# Swapping side chains against a Deinococcus GerMN domain

A threonine sits on a loop just beyond a strand of the target, a GerMN domain-containing protein from Deinococcus. A 76-residue minibinder starts with its third strand paired to that strand and its second helix against the threonine. All structures and binding changes here come from a computer model's assessment of predicted interfaces, not from measurement.

Target: MYFTDPQVQRLKPETRTIQVVQTNPRAVAQAAVNVWTQGPFDKGLLGVVPTGSVAPKVYLRGQHFFVDLPESYAKLRYGTSGERMLLCTLTRTLLDSRGQDVTFLLAGQNVETLGHLDLREPYTREDCADQ

Starting binder: GYTIEELKEILKKYGYDVEIEPNEPVVIIGKGEEGNNLRIEFDIPPDLKTDEDYEKADIEILKSFIYDWYPGVLNQ

Predicted complex (target, then binder):
């Protein structure tokens, strides 16, 4: 699972346990995203959303994830770096085990941006590489 | 049918470790590209009464995971 560093510049992995009832990849992915909203256990890492934030809804069609961000995520007023970490910690958490890309929605809608970053095109592991 | 060891071997080839203890959740551990792991705990059905029933539930969870994640690997 991925979080960020104190400078909000890099993706940082942390191993997490998730509890799941259904074995399908969508159910596993949703459970992972639910845990992602809780933030890291490692004190040297930062969560990307406030603790207790509503979890995004995760959909999966073949190798393509669709992540529906709650309206409140557009109101976090992050700069470009914070938005990149939000989208990319989610992307890397999902794509680490399955899938090719992630398309982000906002409150069920296809939108052009979250605030700074483009949501029109899918995000890949390469788009979210720490380089 | 499949044995637990056969199913664990199949998952190992896809990069998953499996932890099974009597009367405990099935744990499937997937490795990320940078060595980070997601530990996935699958609860067993409640109200099981025998060790055989628990073993059967473990087998069904592993089979369901393989069916869902790697279609066509089981059932020829």
């Amino acid at each position: 699972m991925y979080f960020t560093d104190p400078q909000v510049q890099r993706l940082k992995p942390e191993t997490r346990t998730i509890q799941v009832v259904q074995t399908n990849p969508r159910a596993v992915a949703q459970a992972a995203v639910n845990v992602w909203t809780q933030g890291p256990f490692d004190k040297g890492l930062l969560g990307v959303v406030p603790t207790g934030s509503v979890a995004p809804k995760v959909y999966l069609r073949g190798q393509h994830f669709f992540v529906d961000l709650p309206e409140s995520y557009a109101k976090l007023r992050y700069g470009t770096s914070g938005e990149r970490m939000l989208l990319c910690t989610l992307t890397r958490t999902l794509l680490d085990s399955r899938g090719q890309d992630v398309t982000f929605l906002l409150a069920g809608q296809n939108v052009e941006t979250l605030g700074h970053l483009d949501l029109r095109e899918p995000y890949t592991r390469e788009d979210c590489a720490d380089q | 049918g499949y044995t637990i060891e056969e199913l664990k071997e199949i998952l190992k080839k896809y990069g998953y470790d499996v932890e099974i203890e009597p009367n405990e959740p099935v744990v499937i551990i997937g490795k990320g590209e940078e060595g980070n792991n997601l530990r996935i705990e699958f609860d067993i059905p409640p109200d099981l009464k025998t060790d055989e029933d628990y073993e059967k539930a473990d087998i069904e969870i592993l089979k369901s995971f393989i069916y869902d994640w790697y279609p066509g690997v089981l059932n020829q």

Each step alters the best design so far, initially this binder, and is compared with it. Swapped residues are always the binder's, and the residues they contact are the target's.

## Step 1

Gly32 grazes the target's Asp96, Leu38 rests on Ile18, and Asp68 hydrogen-bonds to Thr23 and the Asn24 backbone. What is your call on Gly32 to Asp, Leu38 to Val and Asp68 to Glu: keep, cut or indifferent?

Result: Cut; predicted binding worsens sharply. No reliable placement emerges. Asp32 may repel Asp96, valine may fall short of Ile18, or glutamate may overshoot the loop.

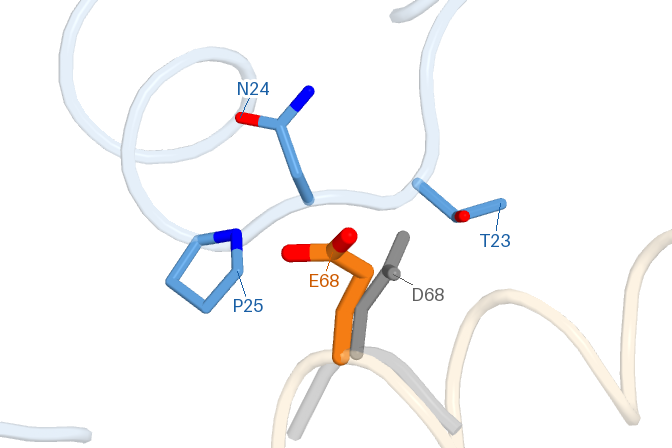
Asp68 to Glu, overlaid on the earlier pose by target Thr23, Asn24 and Pro25, with the old side chain gray, the new orange and the target blue. In every panel, a dashed line is a polar contact in that particular model; only those that persist from model to model count as bonds in the text.

## Step 2

Leu38 meets target Ile18, Phe65 meets Thr23, and Asp68 bonds to Thr23 and Asn24. Would Leu38 to Val, Phe65 to Tyr and Asp68 to Glu count as affinity-maturing?

Result: No, predicted affinity erodes badly. The pose is again uncertain. Suspicion falls on the swaps shared with step 1, though neither is isolated.

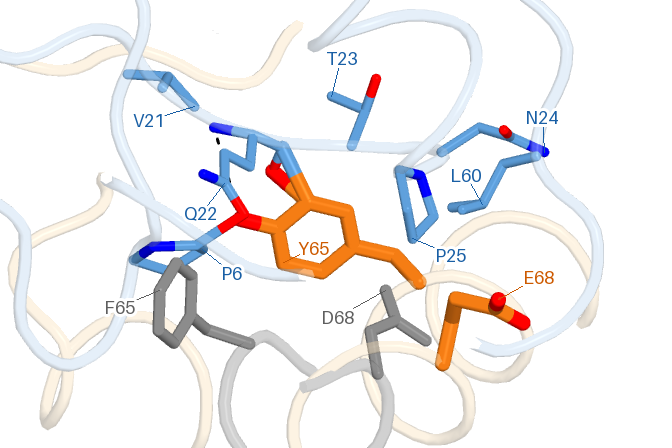
Asp68 to Glu and Phe65 to Tyr near target Gln22, Thr23, Asn24 and Pro25.

## Step 3

Glu24 has no steady partner, Glu34 forms a salt bridge with target Arg92, and Asn37 touches Thr15 and makes backbone bonds to Thr15 and Arg16. How would Glu24 to Tyr, Glu34 to Asp and Asn37 to Leu change the interaction?

Result: They would greatly weaken it, by prediction. Tyr24 finds no partner. Asp34 keeps the bridge but lies near Asp96, probably causing repulsion, while Leu37 touches Thr15 without the backbone bonds.

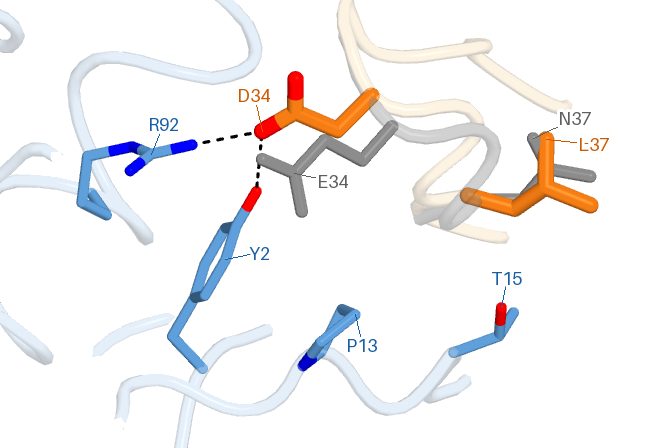
Asn37 to Leu and Glu34 to Asp with target Tyr2, Pro13, Thr15 and Arg92.

## Step 4

Glu33 pairs with target Arg125, Phe42 lies against Val20 and Thr23, and Ser64 touches Thr23. Do Glu33 to Lys, Phe42 to Gln and Ser64 to Tyr improve recognition?

Result: No, modelled recognition is far worse. The binder has no dependable pose. Reversed charge, lost nonpolar surface and crowding at Thr23 are all plausible causes.

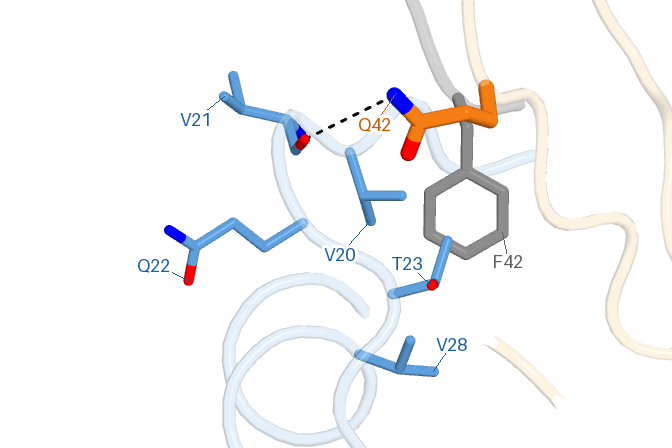
Phe42 to Gln beside target Val20, Thr23 and Val28.

## Step 5

Glu41 pairs its backbone with target Ile18 and Val20, touches Thr17 and hydrogen-bonds to Gln19; Ser64 touches Thr23. Keep, cut or indifferent on Glu41 to Pro and Ser64 to Lys?

Result: Cut; expected binding falls steeply. The model cannot place the binder with confidence. Proline lacks the backbone NH used in strand pairing, a likely cause, although lysine may also crowd Thr23.

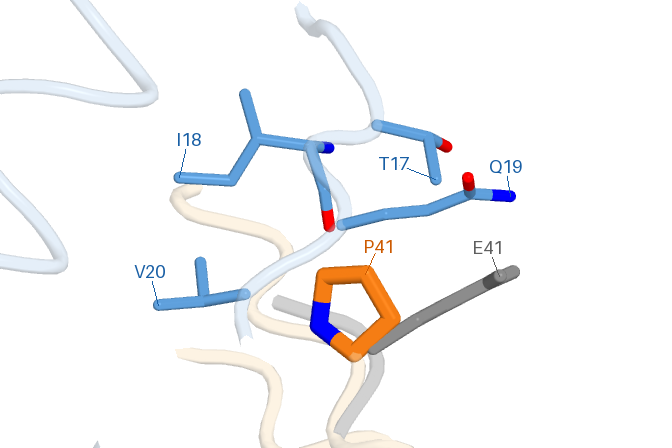
Glu41 to Pro, overlaid on the earlier pose by target Thr17, Ile18 and Gln19.

## Step 6

Asn37 lies at target Thr15 and Arg16, and Ile40 covers Ile18, Val20 and Val28. Trp69 contacts Pro25, Val28 and Arg98, hydrogen-bonding to Arg98 and the Thr23 backbone. Would Asn37 to Lys, Ile40 to Met and Trp69 to Tyr mature affinity?

Result: No, computed affinity drops heavily. Lys37 keeps its backbone bonds, but Met40 loses Val20 and Tyr69 retains only Pro25. The pose shifts and binder Glu33 loses Arg125, perhaps because the nonpolar patch is less well filled.

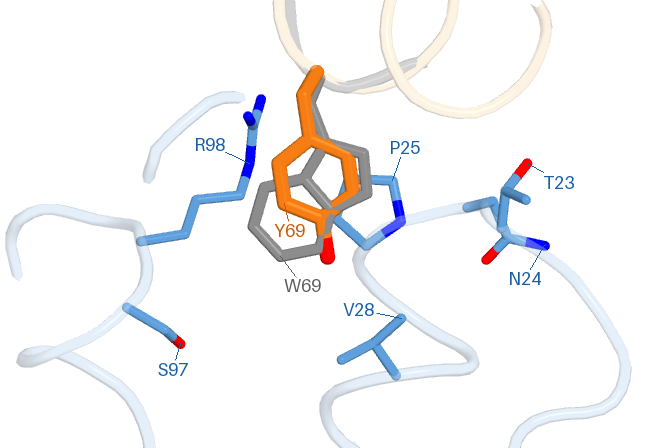
Trp69 to Tyr near target Thr23, Pro25, Val28 and Arg98.

## Step 7

Asn37 pairs with target Thr15 and Arg16; Glu41 touches Thr17 and bonds to Gln19. How would Asn37 to Ile and Glu41 to Gln affect the interaction?

Result: They are predicted to strengthen it, and both carry forward. Ile37 keeps the Thr15 contact and Arg16 pairing, though not the Thr15 bond. Gln41 stays paired but loses Thr17 and the Gln19 bond. Binder Glu33 and Arg39 gain hydrogen bonds to target Tyr2 and Thr17, while binder Glu34 nears the like-charged target Asp130. Isoleucine's branching near the backbone favors strands, which may explain why it preserves pairing that leucine lost.

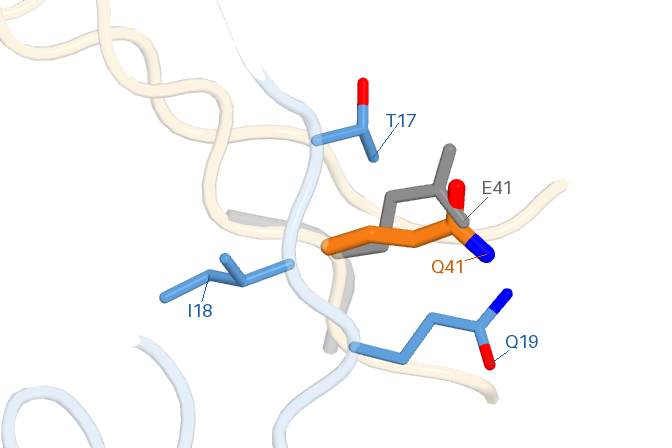
Glu41 to Gln beside target Thr17, Ile18 and Gln19.

## Step 8

Gly15 has no steady partner, Gln41 lies against target Gln19, and Asp43 only brushes Val20. Do Gly15 to Asn, Gln41 to Glu and Asp43 to Pro confer better recognition?

Result: Yes, predicted recognition improves, and all three carry forward. Asn15 makes no steady contact, Glu41 recovers Thr17 and the Gln19 bond, and Pro43 settles against Val21. Binder Phe42 reaches target Val28, and binder Ser64 bonds to Thr23. Step 7's Asp130 approach and Arg39 bond disappear. Proline may stiffen the loop after the paired strand while adding nonpolar contact.

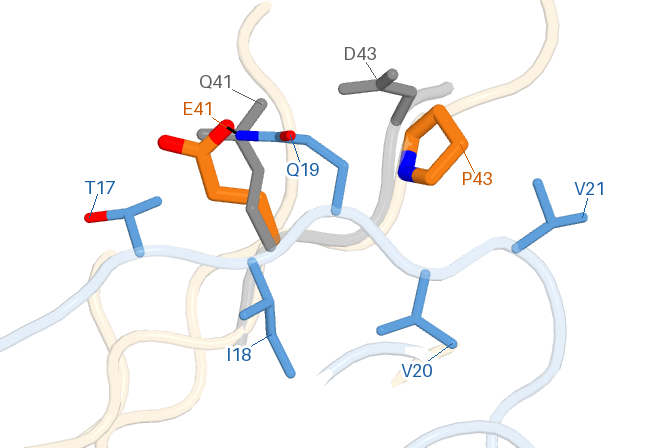
Gln41 to Glu and Asp43 to Pro along target Thr17 through Val21.

## Step 9

Pro43 rests on target Val21, and Phe65 on Thr23. What is the call on Pro43 to Phe and Phe65 to Thr?

Result: Cut; modelled binding is much worse. No trustworthy pose remains. The loop may need proline's rigidity, or Thr23 may need the ring at binder position 65.

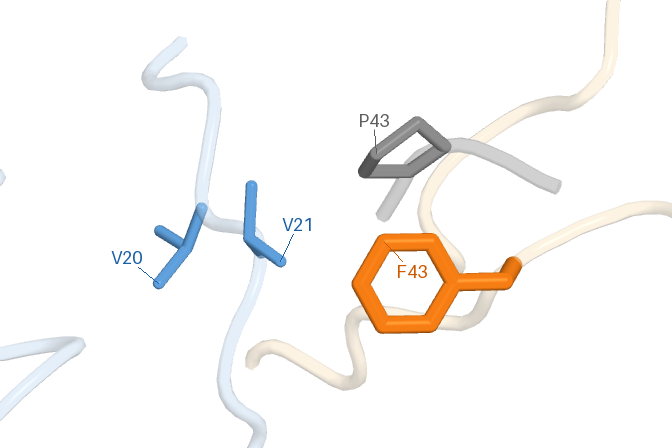
Pro43 to Phe, overlaid on the earlier pose by target Val20 and Val21.

## Step 10

Tyr14, Glu24 and Asp58 make no steady target contact. Would Tyr14 to Glu, Glu24 to Pro and Asp58 to Arg be affinity-maturing?

Result: No, predicted affinity erodes. The replacements also lack partners. Binder Asn36 and Ile37 gain bonds to target Tyr2 and Thr15, but binder Glu33, Glu34 and Phe42 lose their links to Asp96, Arg92 and Val28, respectively. The effect seems indirect, perhaps through the binder's fold.

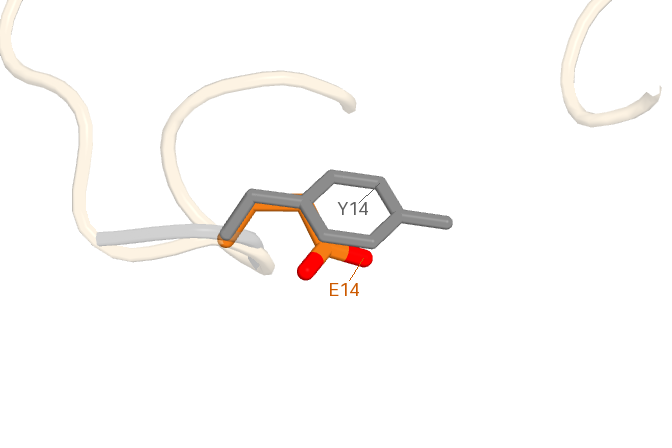
Tyr14 to Glu, with no target residue close enough to draw.

## Step 11

The binder's Asn23 and Tyr67 have no lasting target partners. How would Asn23 to Gly and Tyr67 to Glu change the interaction?

Result: They likely wouldn't; the prediction is about the same, and neither is retained. Neither replacement engages the target steadily, which probably explains this, although binder Phe42 picks up target Gln22.

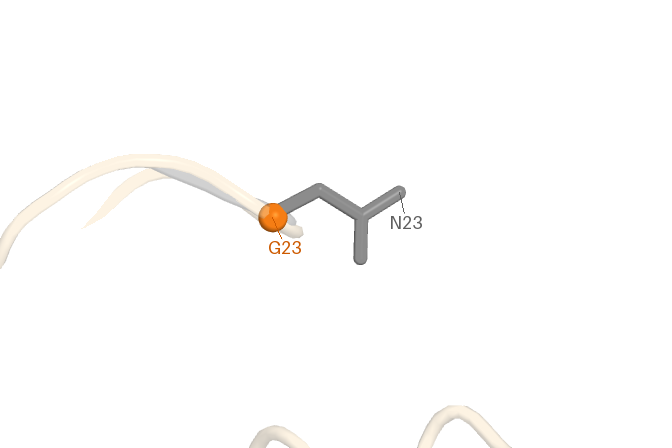
Asn23 to Gly, with no target residue near enough to show.

## Step 12

Glu41 runs along target Thr17 through Val20, and Phe65 touches Thr23. Do Glu41 to Gly and Phe65 to Tyr improve recognition?

Result: No, computed recognition worsens greatly. The placement becomes unreliable. Glycine may loosen a strand that glutamate and glutamine both support, but Tyr65, also present in step 2, is equally suspect.

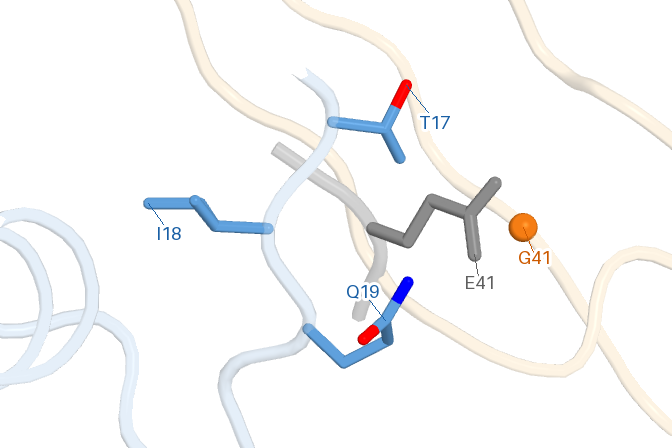
Glu41 to Gly, overlaid on the earlier pose by target Thr17, Ile18 and Gln19.

## Step 13

Glu34 bridges to target Arg92. Asn36 touches Tyr2 and Pro13 and bonds to Asp96 and the Met1 backbone. Keep, cut or indifferent on Glu34 to Met and Asn36 to Asp?

Result: Cut; predicted binding suffers badly. Met34 moves onto Tyr2 and Pro13, while Asp36 makes only a backbone bond to Thr15. Binder Ile37 trades Thr15 for Met1 and Tyr2. Methionine cannot form the salt bridge, and aspartate lacks asparagine's hydrogen-bond donor, which together probably unsettle this end.

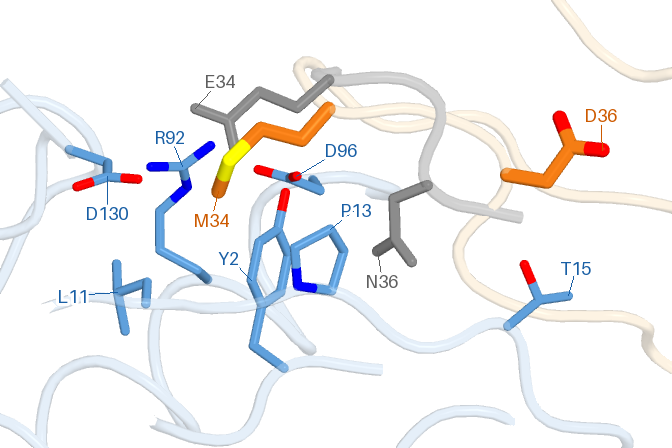
Asn36 to Asp and Glu34 to Met near target Tyr2, Pro13, Thr15, Arg92 and Asp96.

## Step 14

Lys13 has no steady partner; Trp69 spans target Pro25, Val28 and Arg98 and bonds to the Thr23 backbone. Would Lys13 to Glu and Trp69 to Phe mature affinity?

Result: No, expected affinity falls a long way. Glu13 finds no partner. Phe69 keeps Pro25, Val28 and its backbone bond to Arg98, but loses the Thr23 bond and its packing against Arg98. Binder Phe42 also loses Val28, and Ser64 its Thr23 bond. Like tyrosine, phenylalanine lacks tryptophan's breadth and ring NH, the likely reason.

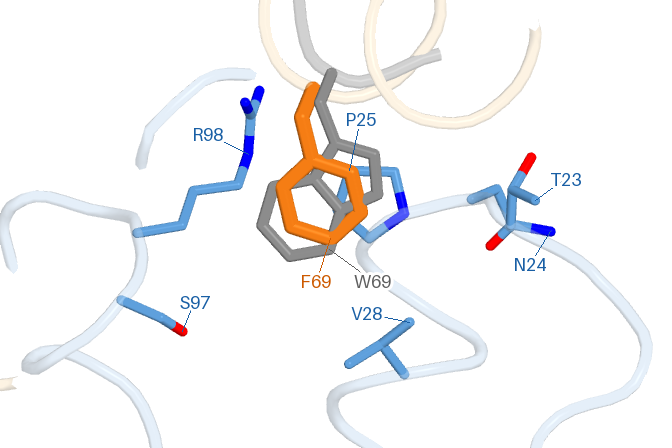
Trp69 to Phe near target Thr23, Pro25, Val28 and Arg98.

## Step 15

Glu34 pairs with target Arg92, and Phe65 lies against Thr23. How would Glu34 to Val and Phe65 to Glu alter the interaction?

Result: They would weaken it severely in the model. No convincing pose appears. Losing the salt bridge or placing charge where a ring sat could each be responsible.

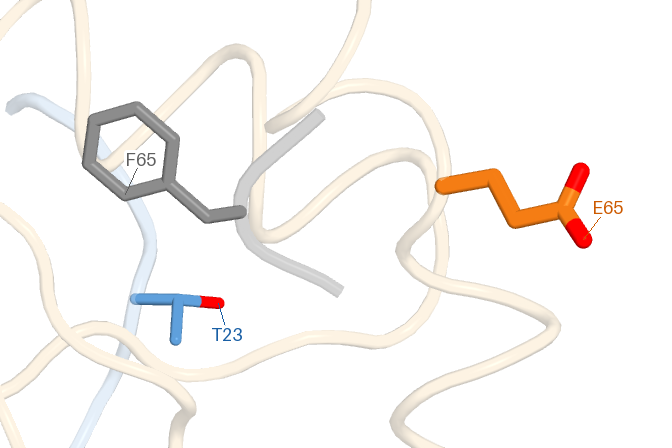
Phe65 to Glu, overlaid on the earlier pose by target Thr23.

## Step 16

Glu33 bridges to target Arg125 and makes a backbone bond to Asp96. Arg39 touches Thr17 and pairs with Arg16 and Ile18. Do Glu33 to Lys and Arg39 to Val improve recognition?

Result: No, predicted recognition is far poorer. Val39 preserves arginine's contacts, but Lys33 holds none steadily. Binder Ile37 loses its Arg16 pairing, and Phe42 loses Val28. Repulsion from Arg125 is the likelier cause, consistent with step 4.

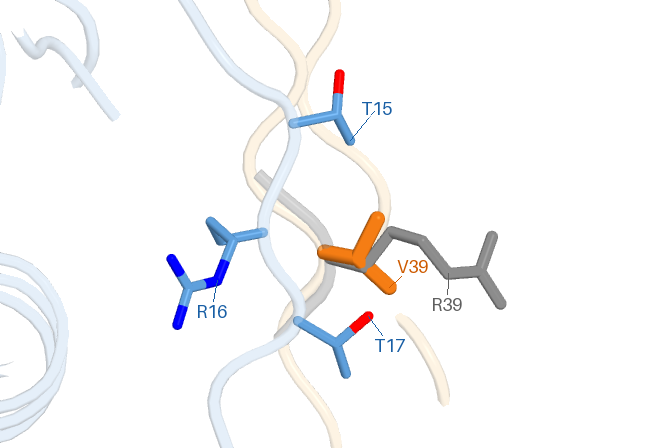
Arg39 to Val beside target Thr15, Arg16 and Thr17.

## The best design

Step 8 gives the overall best, with Gly15 to Asn, Asn37 to Ile and Asp43 to Pro, and with Glu41 restored. Its predicted binding is far better than the starting binder's, and its modelled interface is confident.

Final binder: GYTIEELKEILKKYNYDVEIEPNEPVVIIGKGEEGNILRIEFPIPPDLKTDEDYEKADIEILKSFIYDWYPGVLNQ

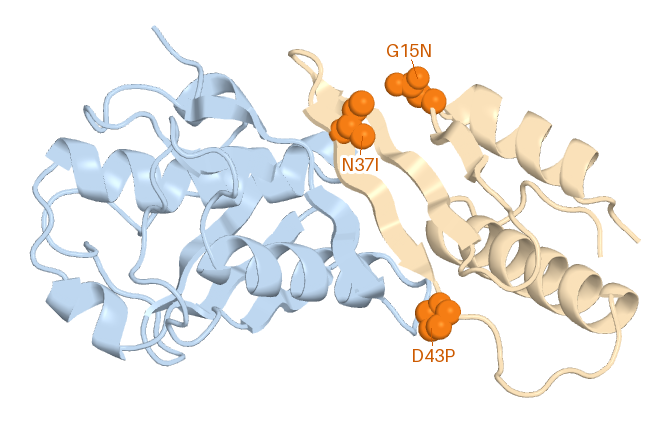
The final complex, with the target pale blue, the binder pale orange and side chains that differ from the start as orange spheres.

## What this target wants

Because swaps always came in groups, these preferences are inferences. The predictions favor a binder strand paired with target Arg16, Ile18 and Val20. Along it, they favor Ile37 against Thr15, nonpolar Leu38, Ile40 and Phe42 over Ile18, Val20 and Val28, and Glu41 beside Gln19, followed by Pro43 against Val21.

Around target Thr23, they favor the binder's small Ser64, aromatic Phe65 and short, acidic Asp68, with Trp69 bonding to the loop and covering Pro25, Val28 and Arg98. At the other end, binder Glu33 and Glu34 complement target Arg125 and Arg92, and neutral Asn36 bonds to Asp96.

The predictions argue against proline or glycine at binder position 41, long or bulky residues at 64, smaller rings at 69, positive charge at 33 and extra acid near target Asp96.